Client: The target is the sulfurtransferase complex subunit TusB from Thalassomonas: MSILHLVRSSQFKSSDFLQCIGVLTPGDHLVLLDDACYNLHHPLLITAQEKLFPQKIAVVTCHAQARAVTLPETITGISMTELVHLTFNNNSVVTWQ

The starting minibinder is: SEKQQERIAEIIARIREAAPPPPGYRIFYISPNKKGDFRFKVGGEDITYDEDEDLEEVIEKILLALELASFYYSSEDFSEEAAAEFEAFLSQ

Folding the sequences together gives this model.
Amino acid sequence: MSILHLVRSSQFKSSDFLQCIGVLTPGDHLVLLDDACYNLHHPLLITAQEKLFPQKIAVVTCHAQARAVTLPETITGISMTELVHLTFNNNSVVTWQ
Amino acid sequence: SEKQQERIAEIIARIREAAPPPPGYRIFYISPNKKGDFRFKVGGEDITYDEDEDLEEVIEKILLALELASFYYSSEDFSEEAAAEFEAFLSQ
């Protein structure tokens, strides 16, 4: 049973990203949005990538653009509309905020 | 802490074991780890827990909310309206 994890906060201000990573399993999806876009520059991103297939990690593109965060080549950018569709591709959604 | 991570892992395991919602419905959880509030978005309503509640009681509330929870998107209504509603939910 898969979970879509939505992380909305920066690891620099809270432990949400770390705590989310602690419960990831290979079937899950991870999406970074809002201030969590800054997590793209945190070393913990490597740990998340070790737990999930690359296509299972995404960021909301306009949120990263608004924060002047460049997407690494290994990270997929998605729209909010695509995120809504992703909520139906998993059994449950957990928001870390 | 190691004890807090164990609590979070237990809650997540119970969420993984829950029955999926009916087609067209979606259940959202707010992180069970937060001091202050646990929140669920269920059919457009928030459900909140006190942080002082014992772990087993929190798990029981989450499992009950899973049985009651619904948030419906029609597949034909995946439009700007659905995206705006979802974005509004995330922004509270």
């Amino acid at each position: 049973m898969s979970i879509l994890h939505l992380v909305r906060s920066s690891q620099f201000k809270s432990s949400d990203f770390l705590q989310c990573i602690g419960v990831l399993t290979p079937g899950d999806h991870l999406v970074l949005l809002d201030d969590a876009c800054y997590n793209l520059h945190h070393p913990l991103l490597i740990t998340a990538q070790e737990k999930l297939f690359p296509q299972k990690i995404a960021v909301v593109t306009c949120h990263a653009q608004a924060r002047a965060v460049t997407l690494p080549e290994t990270i997929t950018g998605i729209s909010m509309t695509e995120l809504v569709h992703l909520t139906f591709n998993n059994n449950s959604v957990v928001t870390w905020q | 802490s190691e004890k807090q991570q164990e609590r979070i892992a237990e809650i997540i395991a119970r969420i993984r074991e829950a029955a999926p919602p009916p087609p067209g419905y979606r259940i959202f959880y707010i992180s069970p780890n937060k001091k202050g509030d646990f929140r669920f978005k269920v059919g457009g309503e928030d459900i909140t827990y006190d942080e002082d509640e014992d772990l087993e009681e929190v798990i029981e509330k989450i499992l009950l909310a899973l049985e009651l929870a619904s948030f419906y998107y029609s597949s034909e209504d995946f439009s700007e309206e659905a995206a705006a509603e979802f974005e509004a939910f995330l922004s509270q």

Where do they meet?

Consultant: The binder's first strand pairs with the target's strand around V93 and T95. Its first helix lies against target V23 and W96, and its third covers target M80, V84 and F88. All structures and binding effects here are computed, not measured in a laboratory. Each mutant is compared with the template, the best binder so far.

Client: What does I to H at position 27 do?

Consultant: The mutant is predicted to bind more tightly and becomes the template. In the first strand, I27 pairs backbones with target V93. As the pose shifts, H27 instead rests against V93 and hydrogen-bonds to T95, so a polar ring seems to suit this spot.

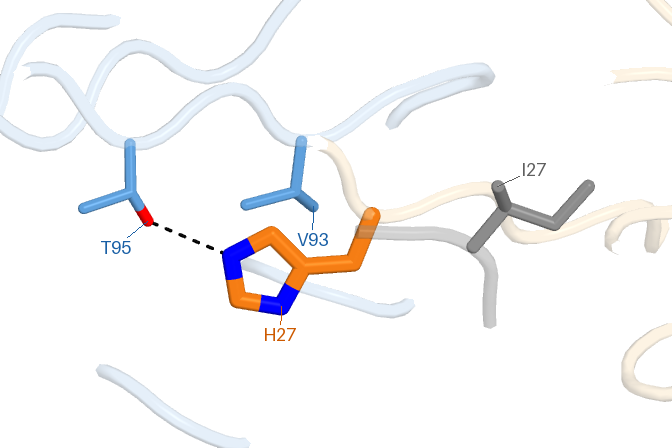
I to H at position 27 beside V93 and T95, with the old side chain gray, the new one orange and target residues blue. Each close-up shows one of several predicted models, with close polar atoms joined by dashes; the text follows the consensus of the predictions, so the two can differ.

Client: And Y to I at position 29 with S to Y at position 31?

Consultant: Computed binding is about level, so the template stays. The pose shifts again. Position 29 trades contact with target Q97 for V94 and pairs backbones with V93 and T95. Position 31 gives up a hydrogen bond to Q97's backbone, pairing with T95 and touching W96. The exchanges may cancel.

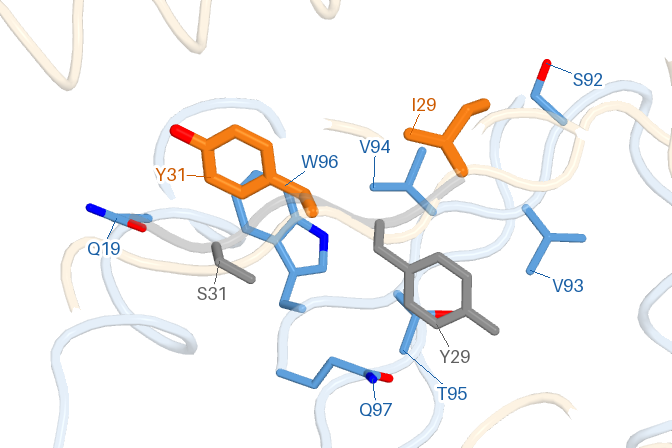
Y to I at position 29 and S to Y at position 31, near target residues S92 through Q97.

Client: What about P to L at position 22 with Y to I at position 29?

Consultant: This ranks higher, and both carry forward. Loop residue P22 grazes target N91, while L22 finds no lasting partner. Position 29 keeps target Q97 but loses T95, which binder F89 picks up. These contacts don't explain the gain or single out either mutation.

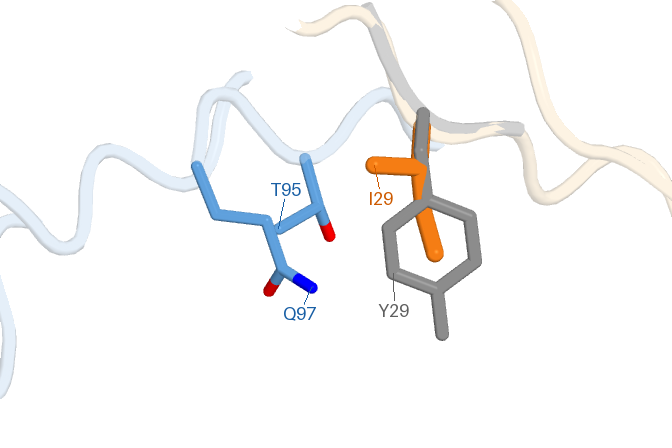
Y to I at position 29, with target T95 and Q97.

Client: Q to N at position 4 and I to W at position 8?

Consultant: Computed binding goes down sharply, and neither is kept. In the first helix, the shorter N4 loses the hydrogen bond to target Q19. W8 bonds to Q19 but gives up I8's contact with target W96. Losing that hydrophobic contact may matter, though the mutations aren't separated.

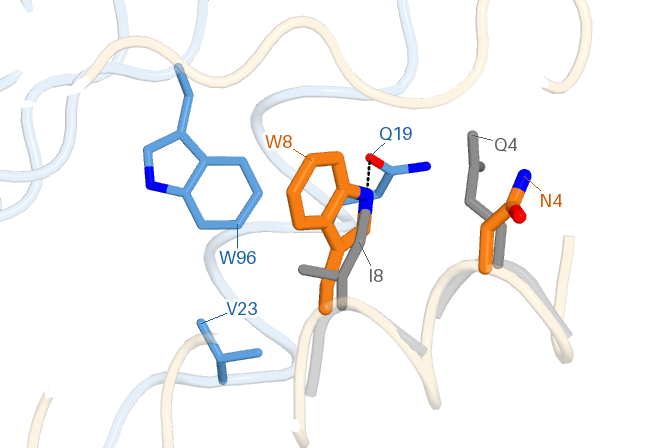
Q to N at position 4 and I to W at position 8, with target Q19, V23 and W96.

Client: F to G at position 78 with A to F at position 82?

Consultant: The pair scores far above the template and replaces it. In the third helix, G78 drops F78's contacts with target H85 and F88, while F82 offers F88 an aromatic ring in place of alanine's methyl. Binder A19 and P20 also engage target N91. Relocating the ring plausibly improves the fit, but the credit belongs to the pair.

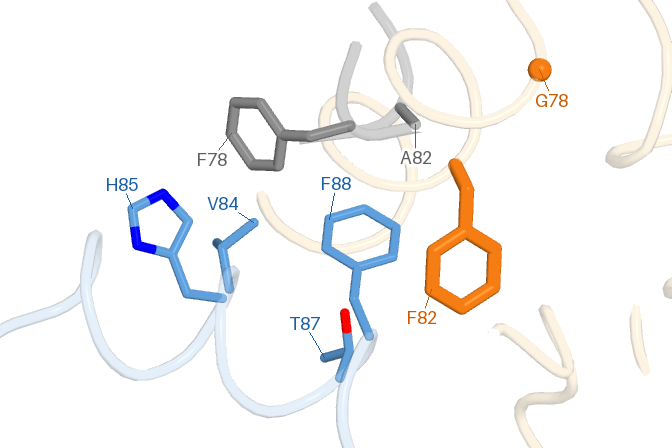
F to G at position 78 and A to F at position 82, with target V84, H85, T87 and F88.

Client: F to Y at position 38?

Consultant: It ranks about the same and isn't adopted. Neither ring in this second-strand position stays in contact with the target, so the added hydroxyl has no evident partner there.

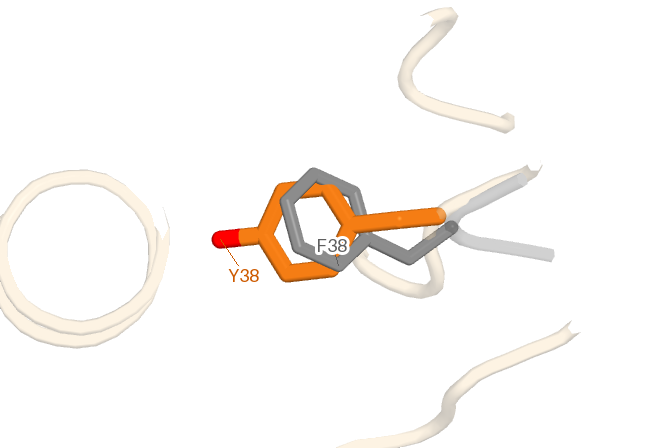
F to Y at position 38, with no target residue close enough to draw.

Client: How does Q to E at position 4 fare?

Consultant: Predicted binding holds steady, and the template keeps Q4. Its hydrogen bond to target Q19 fades to a glancing contact with glutamate, suggesting that this bond contributes little.

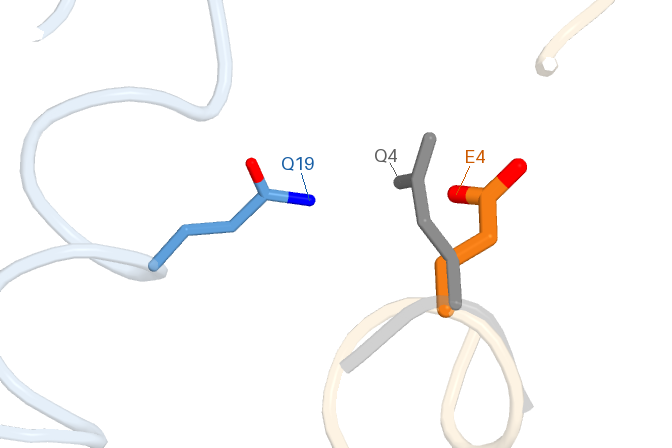
Q to E at position 4, beside target Q19.

Client: E to L at position 87?

Consultant: Computed binding goes up, and L87 joins the template. In the third helix, E87 lies against target V84, whereas leucine reaches both V84 and M80. Those side chains are hydrophobic, so leucine probably suits them better than a charged carboxylate does.

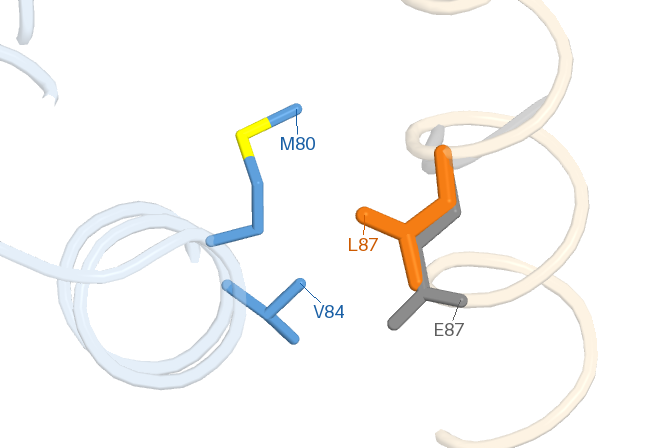
E to L at position 87, with target M80 and V84.

Client: I to V at position 12?

Consultant: This mutant is predicted to bind far more weakly and is set aside. Both first-helix residues touch target V23, but with valine, binder P20 loses its backbone hydrogen bond to target N91, and binder L22 leaves N89 and N90. Isoleucine's extra carbon may help seat the helix and the following loop, though the local contact doesn't explain so large a drop.

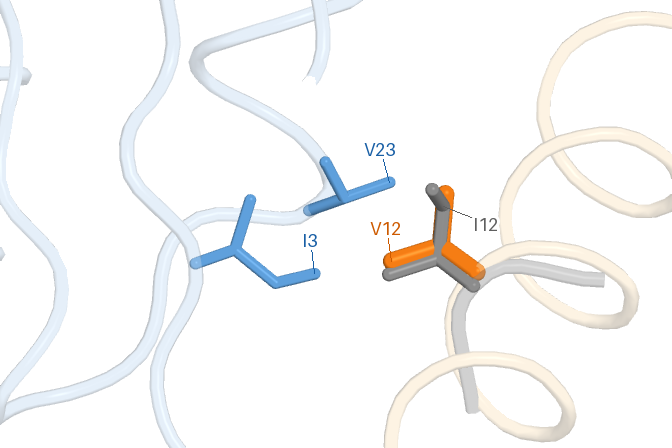
I to V at position 12, with target I3 and V23.

Client: F to H at position 82 and A to I at position 83?

Consultant: Together they rank much lower, so the template stands. H82 retains target F88 and adds a hydrogen bond to T87, and I83 presses against V84 and F88, which alanine only brushes. Yet binder L22 loses target N89 through N91. Polarity at 82 or crowding at 83 could be responsible.

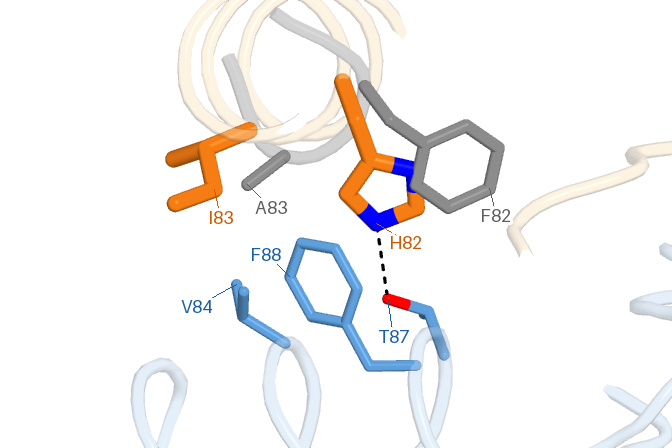
F to H at position 82 and A to I at position 83, with target V84, T87 and F88.

Client: P to R at position 21 with I to N at position 30?

Consultant: They score far below the template and are dropped. R21 loses proline's faint contact with target N91. I30 covers target V94 and W96 and pairs backbones with T95 and Q97, whereas N30 merely rests against Q97. Asparagine is polar and a poor strand former, making it the likelier cause, although it isn't tried alone.

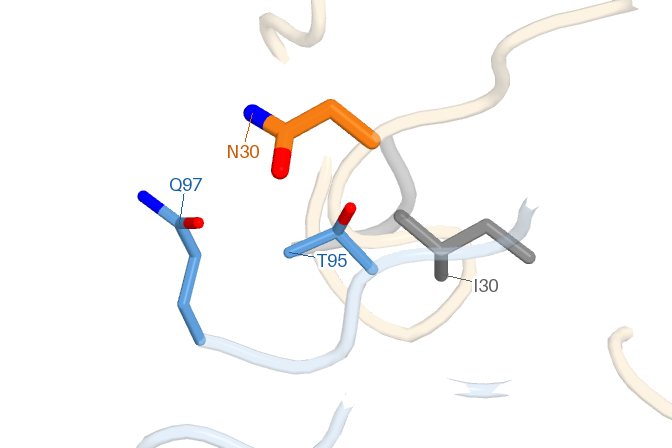
I to N at position 30 near target T95 and Q97, with the old binder laid onto the new pose.

Client: F to I at position 28 and Q to H at position 92?

Consultant: Computed binding hardly moves, and neither carries forward. I28 loses side-chain contact with target V93 but keeps V94 and the backbone pairing with V93 and T95, so a ring seems optional. The binder's terminal residue only skims target R8 either way.

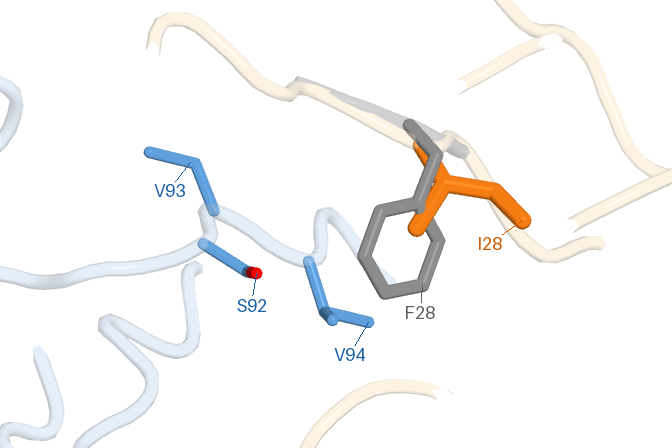
F to I at position 28, with target S92, V93 and V94.

Client: P to W at position 23 with I to S at position 29?

Consultant: The mutant ranks lower, leaving the template in place. Loop residue P23 sits against target F88, while W23 makes no stable contact. S29 touches target T95 instead of Q97. Losing proline's rigidity or isoleucine's strand preference might account for it.

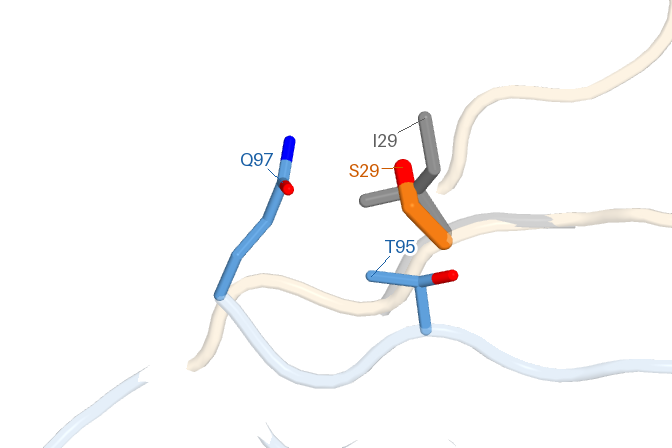
I to S at position 29, with target T95 and Q97.

Client: R to W at position 16 and L to H at position 22?

Consultant: Predicted binding goes down steeply, so both are discarded. From the first helix, R16 forms a salt bridge with target D28, hydrogen-bonds to T25 and V23's backbone, and touches I3. Tryptophan keeps none of this, lying against target M1, S2 and N91. H22 also loses leucine's hold on target N89 through N91. The lost arginine network is a plausible cause, but either mutation may contribute.

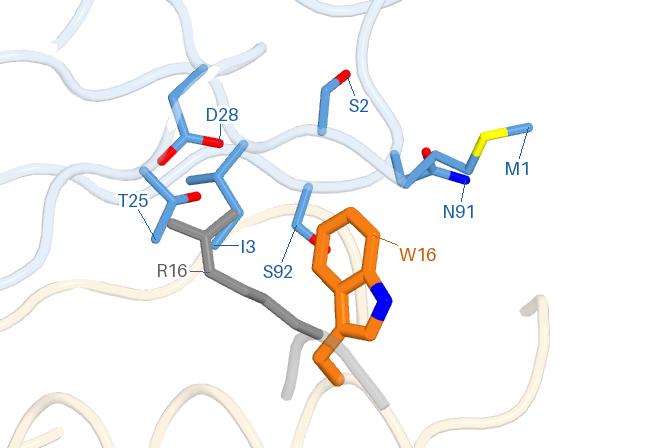
R to W at position 16, with target residues including I3, T25, D28 and N91.

Client: A to I at position 9 with F to M at position 28?

Consultant: The result is roughly a tie in the ranking, and the template stays. In the first helix, I9 only grazes target G22 and V23, much as alanine grazes V23. M28, like I28, preserves the backbone pairing and contact with target V94, again suggesting some freedom among hydrophobic side chains.

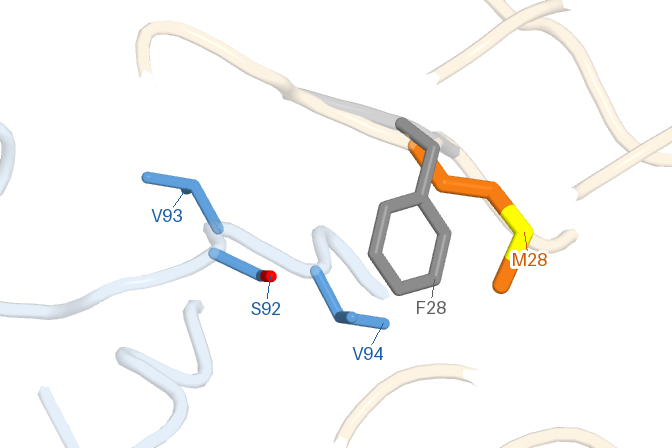
F to M at position 28, with target S92, V93 and V94.

Client: F to W at position 28 and I to Y at position 29?

Consultant: This scores well below the template, a large loss, and isn't kept. W28 holds target V93 but loses V94 and the backbone pairing with T95. Y29 touches target Q97, as isoleucine does. Tryptophan may be too bulky for the paired strands, though its effect isn't isolated.

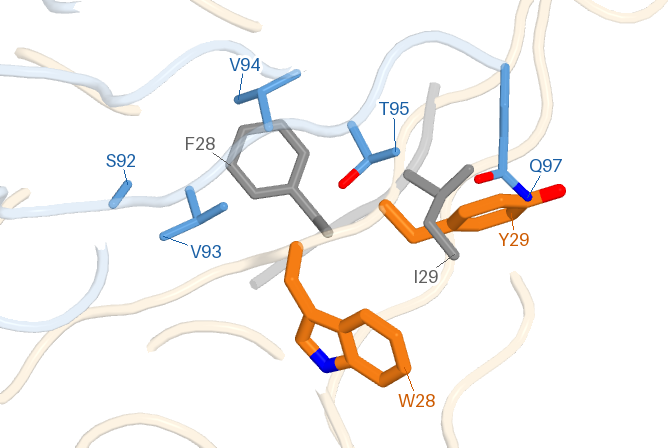
F to W at position 28 and I to Y at position 29, with target S92 through T95 and Q97.

Client: P to A at position 20?

Consultant: Computed binding is essentially unchanged, and P20 remains. Alanine touches target M1 and loses proline's backbone hydrogen bond to N91, but binder G24 forms one instead. The loop seems able to compensate, even with binder L22 leaving target N89 and N90.

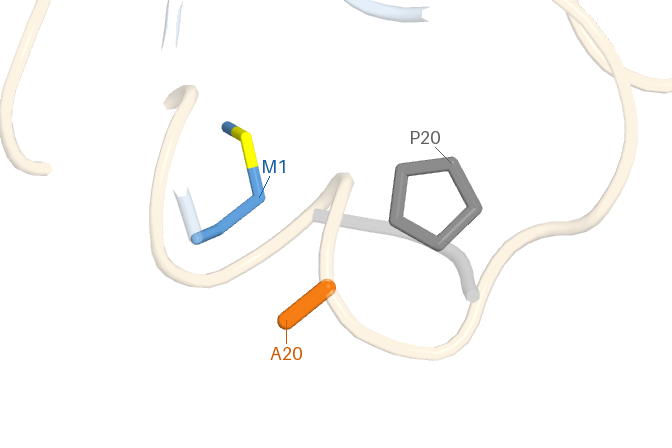
P to A at position 20 near target M1, with the old binder laid onto the new pose.

Client: Which design ranks highest overall?

Consultant: The template carrying L22, H27, I29, G78, F82 and L87. It ranks far above the start, with a confidently predicted interface: SEKQQERIAEIIARIREAAPPLPGYRHFIISPNKKGDFRFKVGGEDITYDEDEDLEEVIEKILLALELASFYYSSEDGSEEFAAEFLAFLSQ

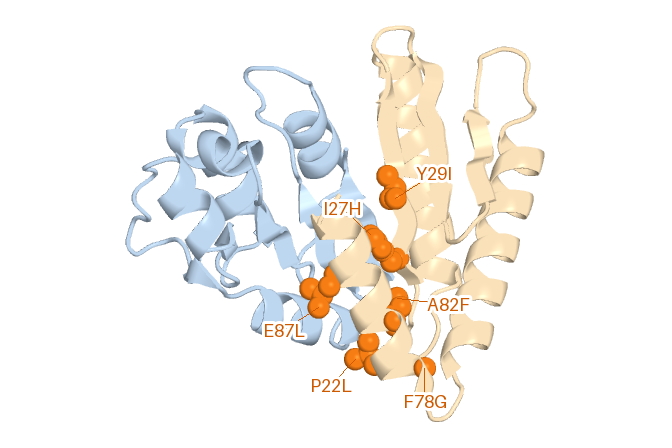
The whole final complex, with the target pale blue, the binder pale orange and side chains that differ from the start as orange spheres.

Client: So what does this target want from a binder?

Consultant: The predictions favor a strand paired along target V93 to Q97, with histidine at binder position 27 bonding to T95, a hydrophobic residue such as F, I or M at 28, and isoleucine at 30 covering V94 and W96. In the first helix, they favor I8 against target W96, I12 against V23 and R16 reaching D28. In the third, they favor F82 against target F88, alongside G78, and L87 over M80 and V84.

They disfavor shortening I12 to valine or placing glutamate at 87. With less certainty, since these mutations come in pairs, they argue against tryptophan at 8, 16, 23 or 28, polar replacements at 30 or 82, and extra bulk at 83.